A phenylalanine on a surface loop, with two helices rich in charged side chains beside it, is the landmark of this site on a hydrolase from Bacteroidia. The binder is a nanobody of 118 residues, numbered sequentially along the chain rather than by an antibody scheme. All structures and outcomes here come from model predictions, and none from experiment.

Target sequence: MIIAVDFDGTIVQHRFPKIGKELPFATLTLKKLQEDGHRLILWTYRTGKLLDEAVQFCESKGVSFYAINKSFPEEKFDENAPRKIHADLFIDDRNVGGLPDWGEIFQMIREMSGK

Starting nanobody: ELQLVESGGGLVQAGGSLTVSCAASGFTFSRYQIGWSRQAPGKERELVAIIYRDGTTAYEDTVKGRFTISRDNAKNTLYLQMNSLKPEDTAMYYCARRGGKRPYLLYWGQGTQVTVSG

Here is the predicted structure of the unmutated complex.
């Protein structure tokens, strides 16, 4: 699957513009999802230097994104294209049900993929 | 009341093996993802392995291939088998569980010391 993942409040505690403490098992779980063949998109409000810092934090933990704030790496800005990125699943602490713990997120993705 | 009790630490020579254990009580063990963390002197605590509810495992890169996490749900016990130990593995080892509805909170025990002499 292509999985869009927010950063502040989702991978780390929300301390914007600073990077908060990593949420339990977040980067270990994201690494496992990559190893299982999922592609990760970072979908975050961060821009500029703040975005670079978030990307570097994740890369230092072994998490590499397929695309950043884009549906695919080669996507160019087009004001007539949809603003919403194209992804199969969205992981965000602002989902109406809130953010499950990262172990439960892994289980839910396994069940979606195994059917 | 939730309790996590680590045991099995000790002194071991480089290249050796050791298994540490975590006895869990006060919660339904089989319903939780649970992991191991470690804290070396002067360093921040790091999560090194997790076992998910379905038995799937994930490892931090520096221990992958050398460490094996496992669980016995009938005995409410978590294990970490550590092989090919290095002096850099010297740390206090803690089992860790997420704090229910508090996504930022981990519960952990008092730890068990693993010392690897080179």
């Amino acid at each position: 699957m292509i999985i869009a993942v927010d950063f502040d409040g989702t991978i780390v505690q929300h301390r914007f513009p600073k990077i908060g403490k990593e949420l339990p098992f977040a980067t270990l779980t994201l690494k496992k999802l990559q190893e299982d063949g999922h592609r990760l998109i970072l979908w975050t409000y961060r821009t500029g230097k703040l975005l670079d810092e978030a990307v570097q934090f994740c890369e230092s933990k072994g998490v590499s994104f397929y695309a950043i704030n884009k549906s695919f790496p080669e996507e160019k800005f087009d004001e007539n294209a949809p603003r919403k990125i194209h992804a199969d699943l969205f992981i965000d602490d602002r989902n109406v049900g809130g953010l499950p713990d990262w172990g439960e997120i892994f289980q839910m993705i396994r069940e979606m993929s195994g059917k | 009341e939730l309790q996590l009790v680590e045991s099995g630490g000790g002194l071991v020579q480089a290249g050796g093996s050791l298994t540490v254990s975590c006895a869990a009580s006060g919660f339904t063990f089989s319903r939780y993802q649970i992991g191991w963390s470690r804290q070396a002197p002067g360093k921040e605590r790091e999560l090194v392995a997790i076992i998910y509810r379905d038995g799937t495992t994930a490892y931090e890169d520096t221990v992958k291939g050398r460490f094996t996490i496992s669980r016995d749900n009938a005995k409410n016990t978590l294990y970490l088998q550590m092989n090919s130990l290095k002096p850099e593995d010297t740390a206090m080892y803690y089992c860790a569980r997420r704090g229910g509805k508090r996504p930022y909170l981990l519960y952990w025990g008092q730890g068990t010391q693993v010392t690897v002499s080179g």

In the starting model, that phenylalanine, target Phe25, lies against binder Leu47 and Ile50. The framework and all three binding loops (CDR1, CDR2 and CDR3) meet the target. Each mutant is made from, and compared with, the working design, meaning the best so far.

Q: What happens with serine in place of binder Thr56, in CDR2?

A: Predicted binding is essentially unchanged, and the working design keeps threonine. Both side chains rest on target Phe106 and hydrogen-bond to target Arg110, so threonine's extra methyl group appears to add little.

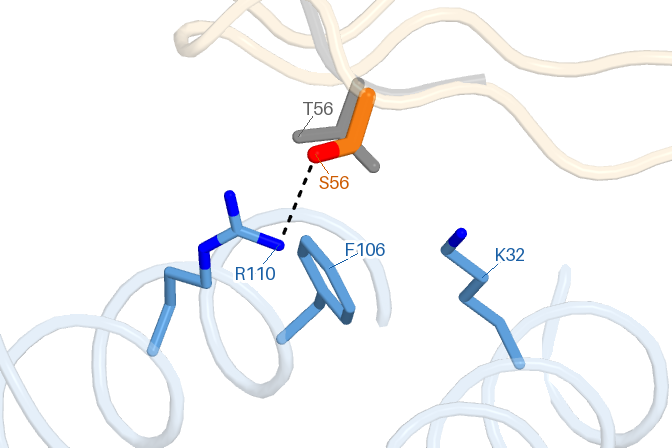
Serine in place of Thr56 is shown near target Lys32, Phe106 and Arg110, with the old side chain gray, the new one orange and target residues blue. The close-ups each come from a single predicted structure, whose polar contacts are dashed; the description keeps to bonds found in a majority of the models.

Q: How does asparagine fare in place of binder Asp54, in CDR2?

A: The substitution is computed to be unfavorable. Aspartate forms a salt bridge with target Arg110, and both packs against and hydrogen-bonds to target Gln107. The mutant cannot be placed reliably on the target. Since asparagine has nearly the same shape, the missing charge is the likely cause.

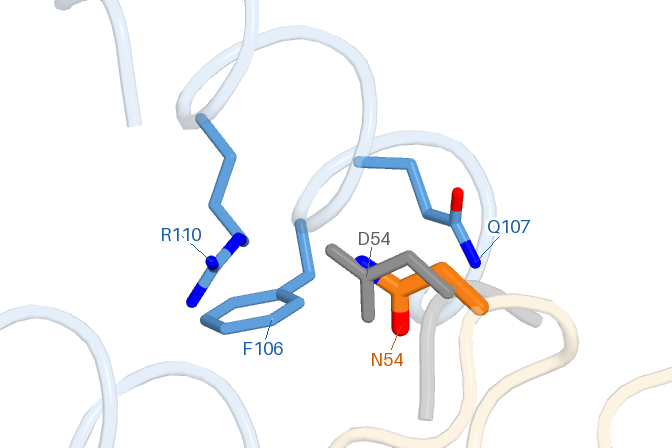
Asparagine in place of Asp54, with target Phe106, Gln107 and Arg110.

Q: What about tyrosine in place of binder Ile50, in CDR2?

A: It is predicted to destabilize the complex. Isoleucine sits against target Phe25, whereas the mutant has no dependable binding geometry. An aromatic ring can pair well with phenylalanine, but this one may be too bulky for the space.

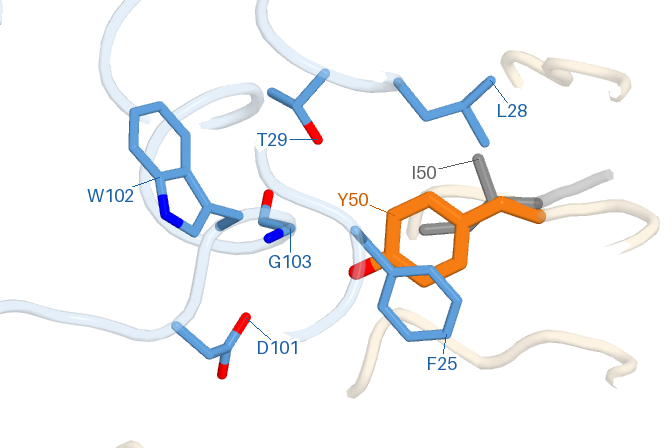
Tyrosine in place of Ile50, among target residues including Phe25, Leu28 and Thr29.

Q: What follows from glycine in place of binder Arg53, in CDR2?

A: Predicted binding is reduced. Arginine pairs its charge with target Glu104 and lies along target Gln107. Glycine has no side chain for either job and may also loosen the loop, though the mutant's modelled position is too uncertain to tell.

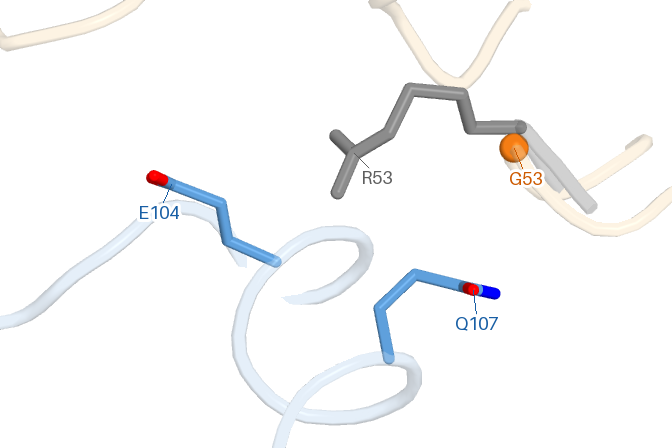
Glycine in place of Arg53, beside target Glu104 and Gln107.

Q: How does valine compare in place of binder Thr57, in CDR2?

A: This mutant is inferior by the score. Threonine only grazes target Lys32, yet exchanging its hydroxyl for a methyl group leaves no convincing bound arrangement. So slight a contact does not explain the loss.

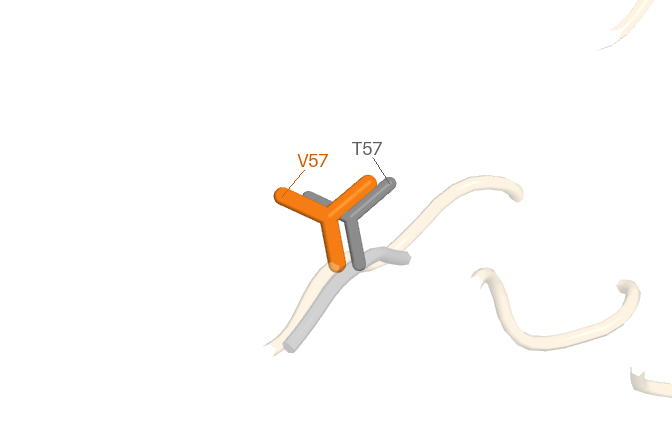
Valine in place of Thr57, with no target residue near enough to draw.

Q: What does methionine do in place of binder Gly35, in CDR1?

A: It is computed to be unfavorable. Glycine just brushes target Phe25, and the mutant's placement is unreliable. A long side chain may crowd the binder surface that receives the ring.

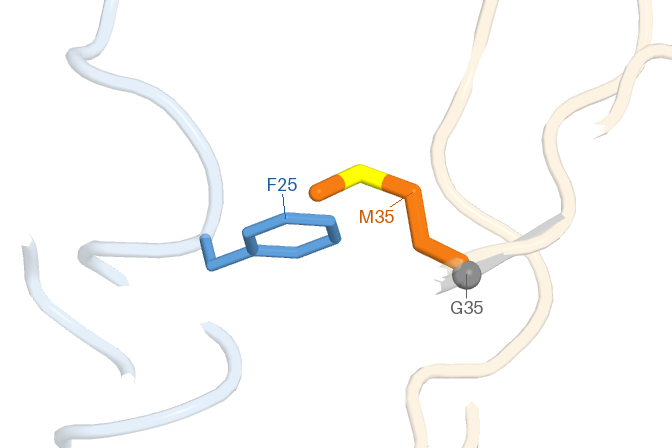
Methionine in place of Gly35, laid onto the earlier design's pose, near target Phe25.

Q: And glutamate in place of binder Thr57, in CDR2?

A: Predicted binding stays about the same, so the starting sequence is still the working design. Glutamate keeps the faint contact with target Lys32, while binder Lys64 comes near the like charge of target Lys31. Taken with the valine result, this hints that position 57 prefers a polar side chain.

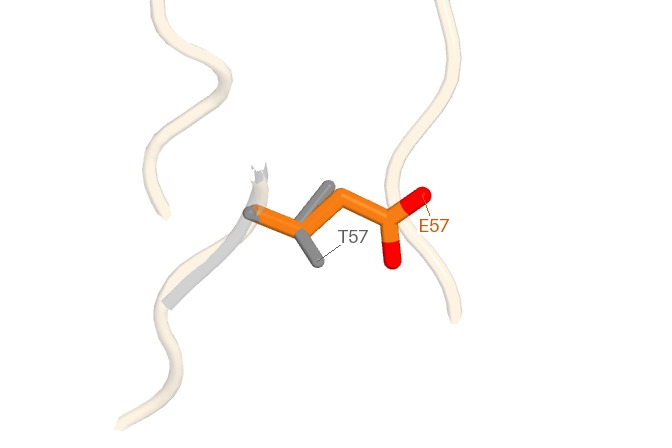
Glutamate in place of Thr57, with no target residue within drawing range.

Q: What is the effect of asparagine in place of binder Arg102, in CDR3?

A: Predicted binding is improved, and Asn102 enters the working design. Neither residue holds a lasting contact with the target, so the interface offers no direct explanation. An effect on the loop's shape or charge is possible.

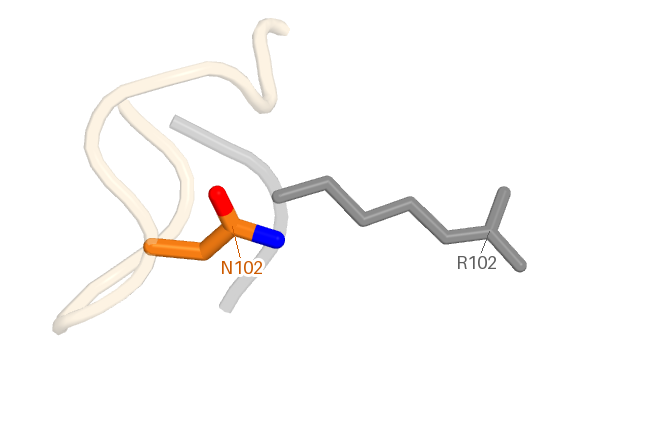
Asparagine in place of Arg102, with no target residue close enough to show.

Q: How does aspartate fare in place of binder Gly99, in CDR3?

A: It is predicted to stabilize the complex greatly and is carried forward. Neither glycine nor aspartate steadily touches the target, and the new proximity of binder Asp61 to target Glu35, both negative, cannot explain a gain. Perhaps replacing a flexible glycine helps CDR3 hold a useful shape.

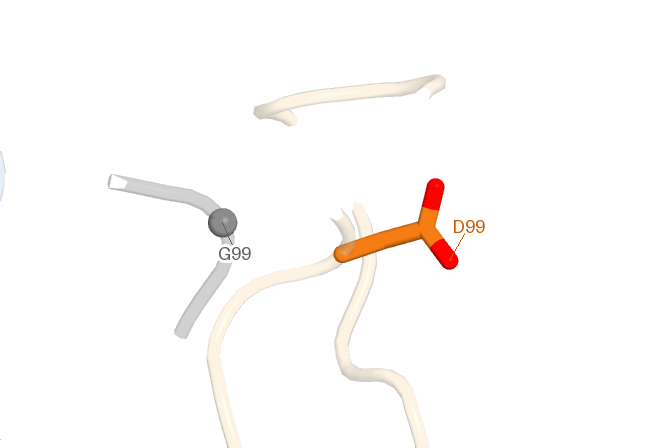
Aspartate in place of Gly99, with the old binder laid onto the new pose and no target residue near enough to draw.

Q: What happens with glutamine in place of binder Arg53 and glutamate in place of binder Tyr59, both in CDR2?

A: The pair is inferior by the score. Glutamine gives up the salt bridge and merely skims target Gly103, Glu104 and Gln107. At position 59, a light touch on target Leu28 remains and that on target Lys31 goes. The lost charge pair would fit the earlier glycine result, but the two substitutions cannot be separated here.

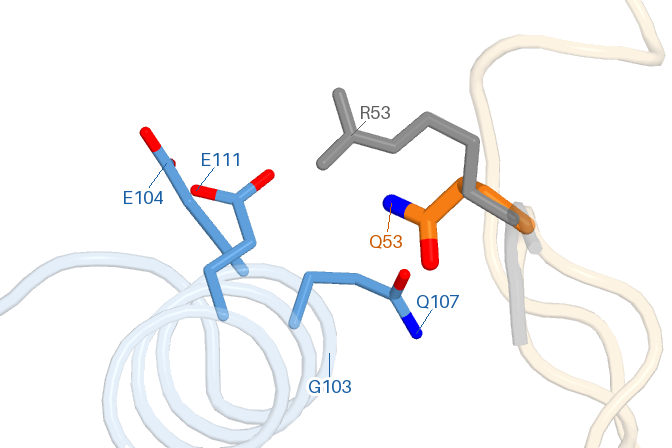
Glutamine in place of Arg53, with target Gly103, Glu104, Gln107 and Glu111.

Q: What about serine in place of binder Asp54, in CDR2?

A: Predicted binding is sharply reduced. Serine still hydrogen-bonds to target Gln107, but loses the packing against it and the salt bridge to target Arg110. A hydrogen bond alone seems a poor substitute for a carboxylate facing arginine.

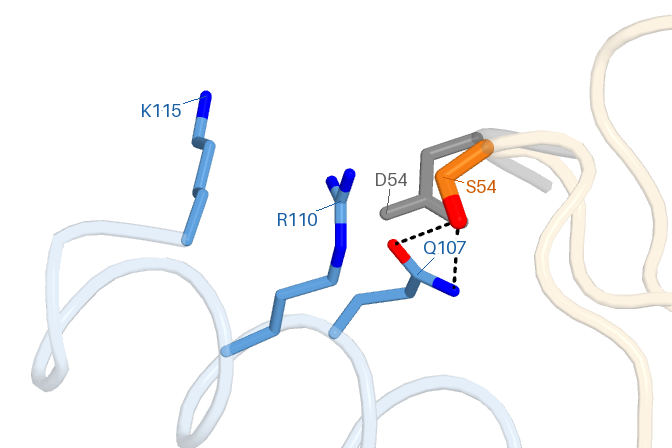
Serine in place of Asp54, near target Gln107, Arg110 and Lys115.

Q: What comes of methionine in place of binder Ile34, in CDR1, together with serine in place of binder Tyr104, in CDR3?

A: The combination is computed to be favorable, and both join the working design. Methionine lightly touches target Phe25, where isoleucine has no persistent contact. Serine keeps tyrosine's packing against target Gln13 but lets go of target Leu23. Either substitution, or both, could supply the gain.

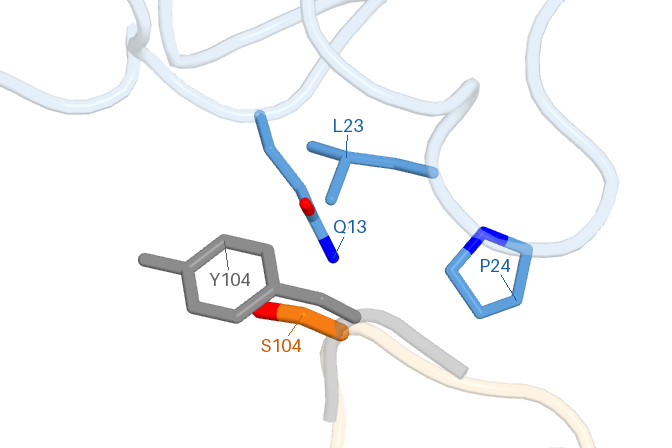
Serine in place of Tyr104, with target Gln13, Leu23 and Pro24.

Q: How do glutamate in place of binder Ser104 and valine in place of binder Leu106 fare together in CDR3?

A: They are predicted to destabilize the complex. Glutamate reaches target Leu23 as well as Gln13, while the shorter valine keeps target Pro24 but loses Phe25. Elsewhere, binder Gln33 trades its hydrogen bond with target Asp101 for one to the backbone of target Gly103. Thinner packing around Phe25 may matter, though neither substitution is tested alone.

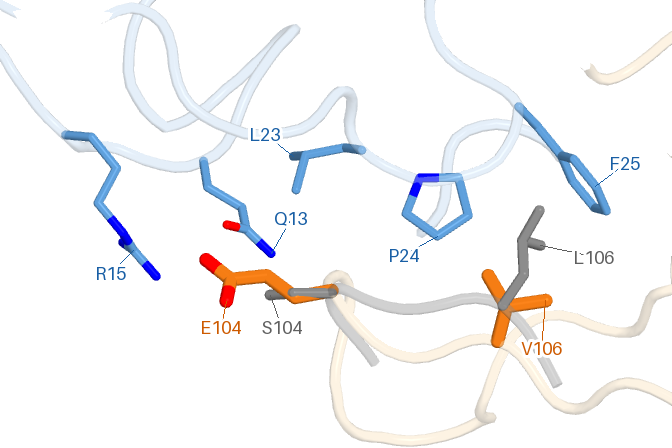
Glutamate in place of Ser104 and valine in place of Leu106, with target Gln13, Arg15, Leu23, Pro24 and Phe25.

Q: What results from leucine in place of binder Met34, in CDR1, plus methionine in place of binder Ala58, in CDR2?

A: Predicted binding is reduced. Leucine grazes target Phe25 just as methionine does. Where Ala58 rests only on target Lys32, Met58 spreads across Leu28, Lys31, Lys32 and Glu35, and binder Lys64 is no longer close to target Lys31. These changes look helpful, so the contacts neither explain the result nor single out a substitution.

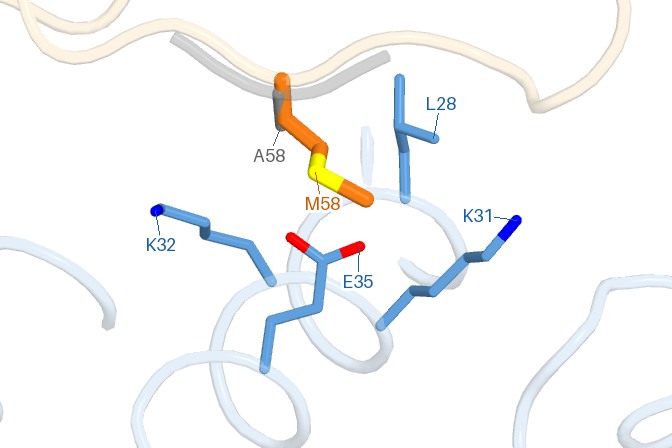
Methionine in place of Ala58, against target Leu28, Lys31, Lys32 and Glu35.

Q: What does leucine do in place of binder Tyr52, in CDR2?

A: It is computed to be strongly unfavorable. Tyrosine hydrogen-bonds to target Thr29 and nestles against Thr29, Gly103 and Phe106, linking the two helices. With leucine, no trustworthy complex emerges. The flat ring, the hydroxyl or both are probably needed.

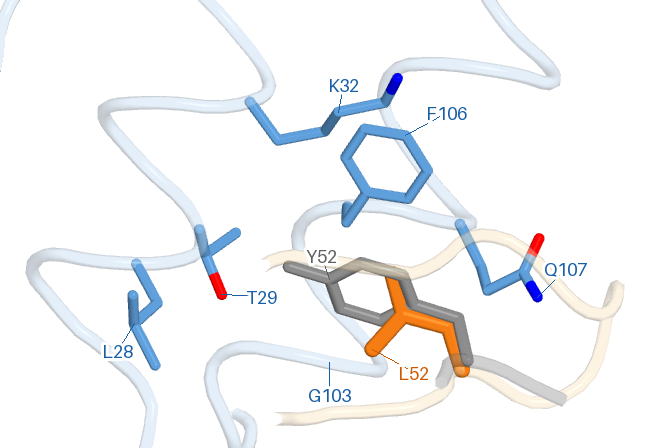
Leucine in place of Tyr52, among target residues including Thr29, Gly103 and Phe106.

Q: And alanine in place of binder Pro103, in CDR3?

A: By the score, the mutant is inferior. Both residues make only glancing contact with target Pro24, which leaves the difference unexplained. Proline restricts the backbone, so it may serve to brace the loop.

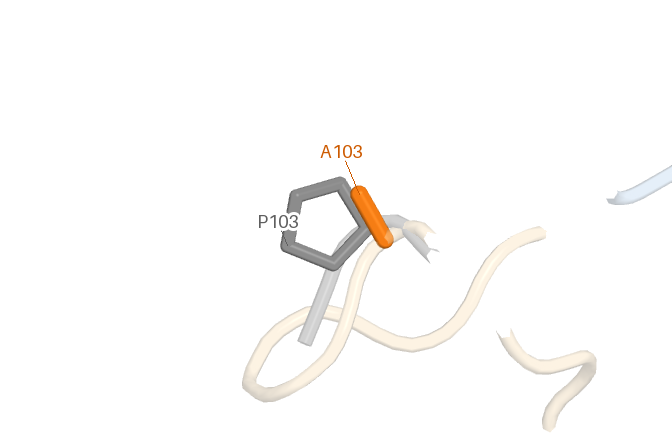
Alanine in place of Pro103, with no target residue close enough to draw.

Q: How does glutamine compare in place of binder Asp54, in CDR2?

A: It is predicted to destabilize the complex severely. In the working design, aspartate leans on target Gln107 and pairs with target Arg110, while the mutant cannot be positioned with any certainty. Asparagine, serine and glutamine differ in size but are all neutral, which points to the negative charge as the feature that matters.

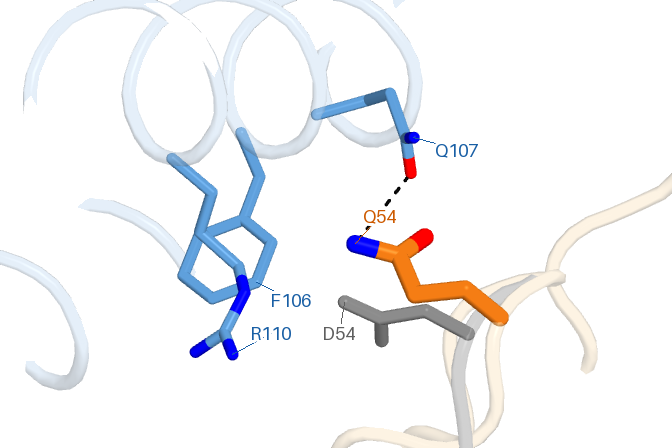
Glutamine in place of Asp54, beside target Phe106, Gln107 and Arg110.

Q: What happens with tryptophan in place of binder Ser104, in CDR3?

A: Predicted binding is reduced, so serine stays. Tryptophan retains the packing against target Gln13, adds a backbone hydrogen bond to it and reaches target Leu23. The added contacts do not account for a loss, but a large side chain may sit awkwardly in this loop, which would fit the tyrosine and glutamate comparisons too.

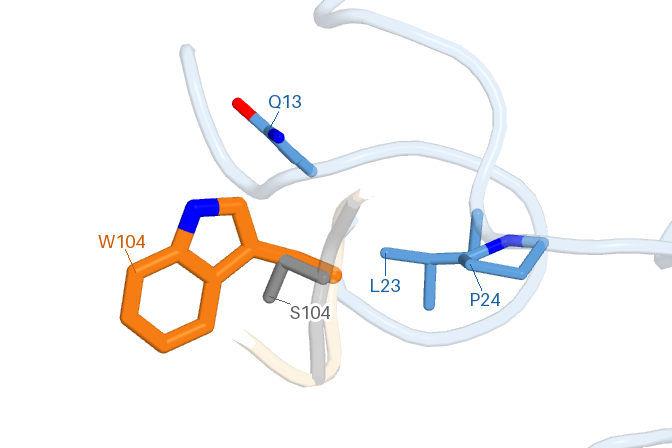
Tryptophan in place of Ser104, with target Gln13, Leu23 and Pro24.

The best design overall carries methionine in place of Ile34, aspartate in place of Gly99, asparagine in place of Arg102 and serine in place of Tyr104. It is far superior to the start by the score, and its interface is predicted with confidence.

Final nanobody: ELQLVESGGGLVQAGGSLTVSCAASGFTFSRYQMGWSRQAPGKERELVAIIYRDGTTAYEDTVKGRFTISRDNAKNTLYLQMNSLKPEDTAMYYCARRDGKNPSLLYWGQGTQVTVSG

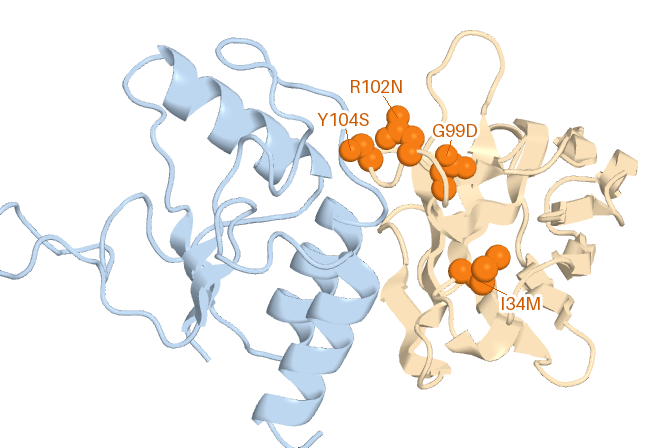
The whole final complex, with the target pale blue, the binder pale orange and the side chains that differ from the start as orange spheres.

The predictions favor a binder that surrounds target Phe25 with aliphatic side chains, here Leu47, Ile50 and Leu106, and meets the helices with CDR2. The strongest evidence is for a tyrosine at binder position 52, set against target Thr29, Gly103 and Phe106, and an aspartate at 54, facing target Arg110. They also favor arginine at 53, opposite target Glu104, and accept either threonine or serine at 56. Further modelled salt bridges, not tested by substitution, join binder Asp61, Lys64 and Arg98 to target Lys31, Glu35 and Asp101, respectively.

In CDR3, the predictions prefer Asp99, Asn102 and Pro103, despite little or no target contact, along with a small serine at 104. They argue against neutralizing binder positions 53 or 54, trading Tyr52 for leucine, putting valine at 57, or adding bulk at 35, 50 or 104, even where a larger side chain touches more of the target.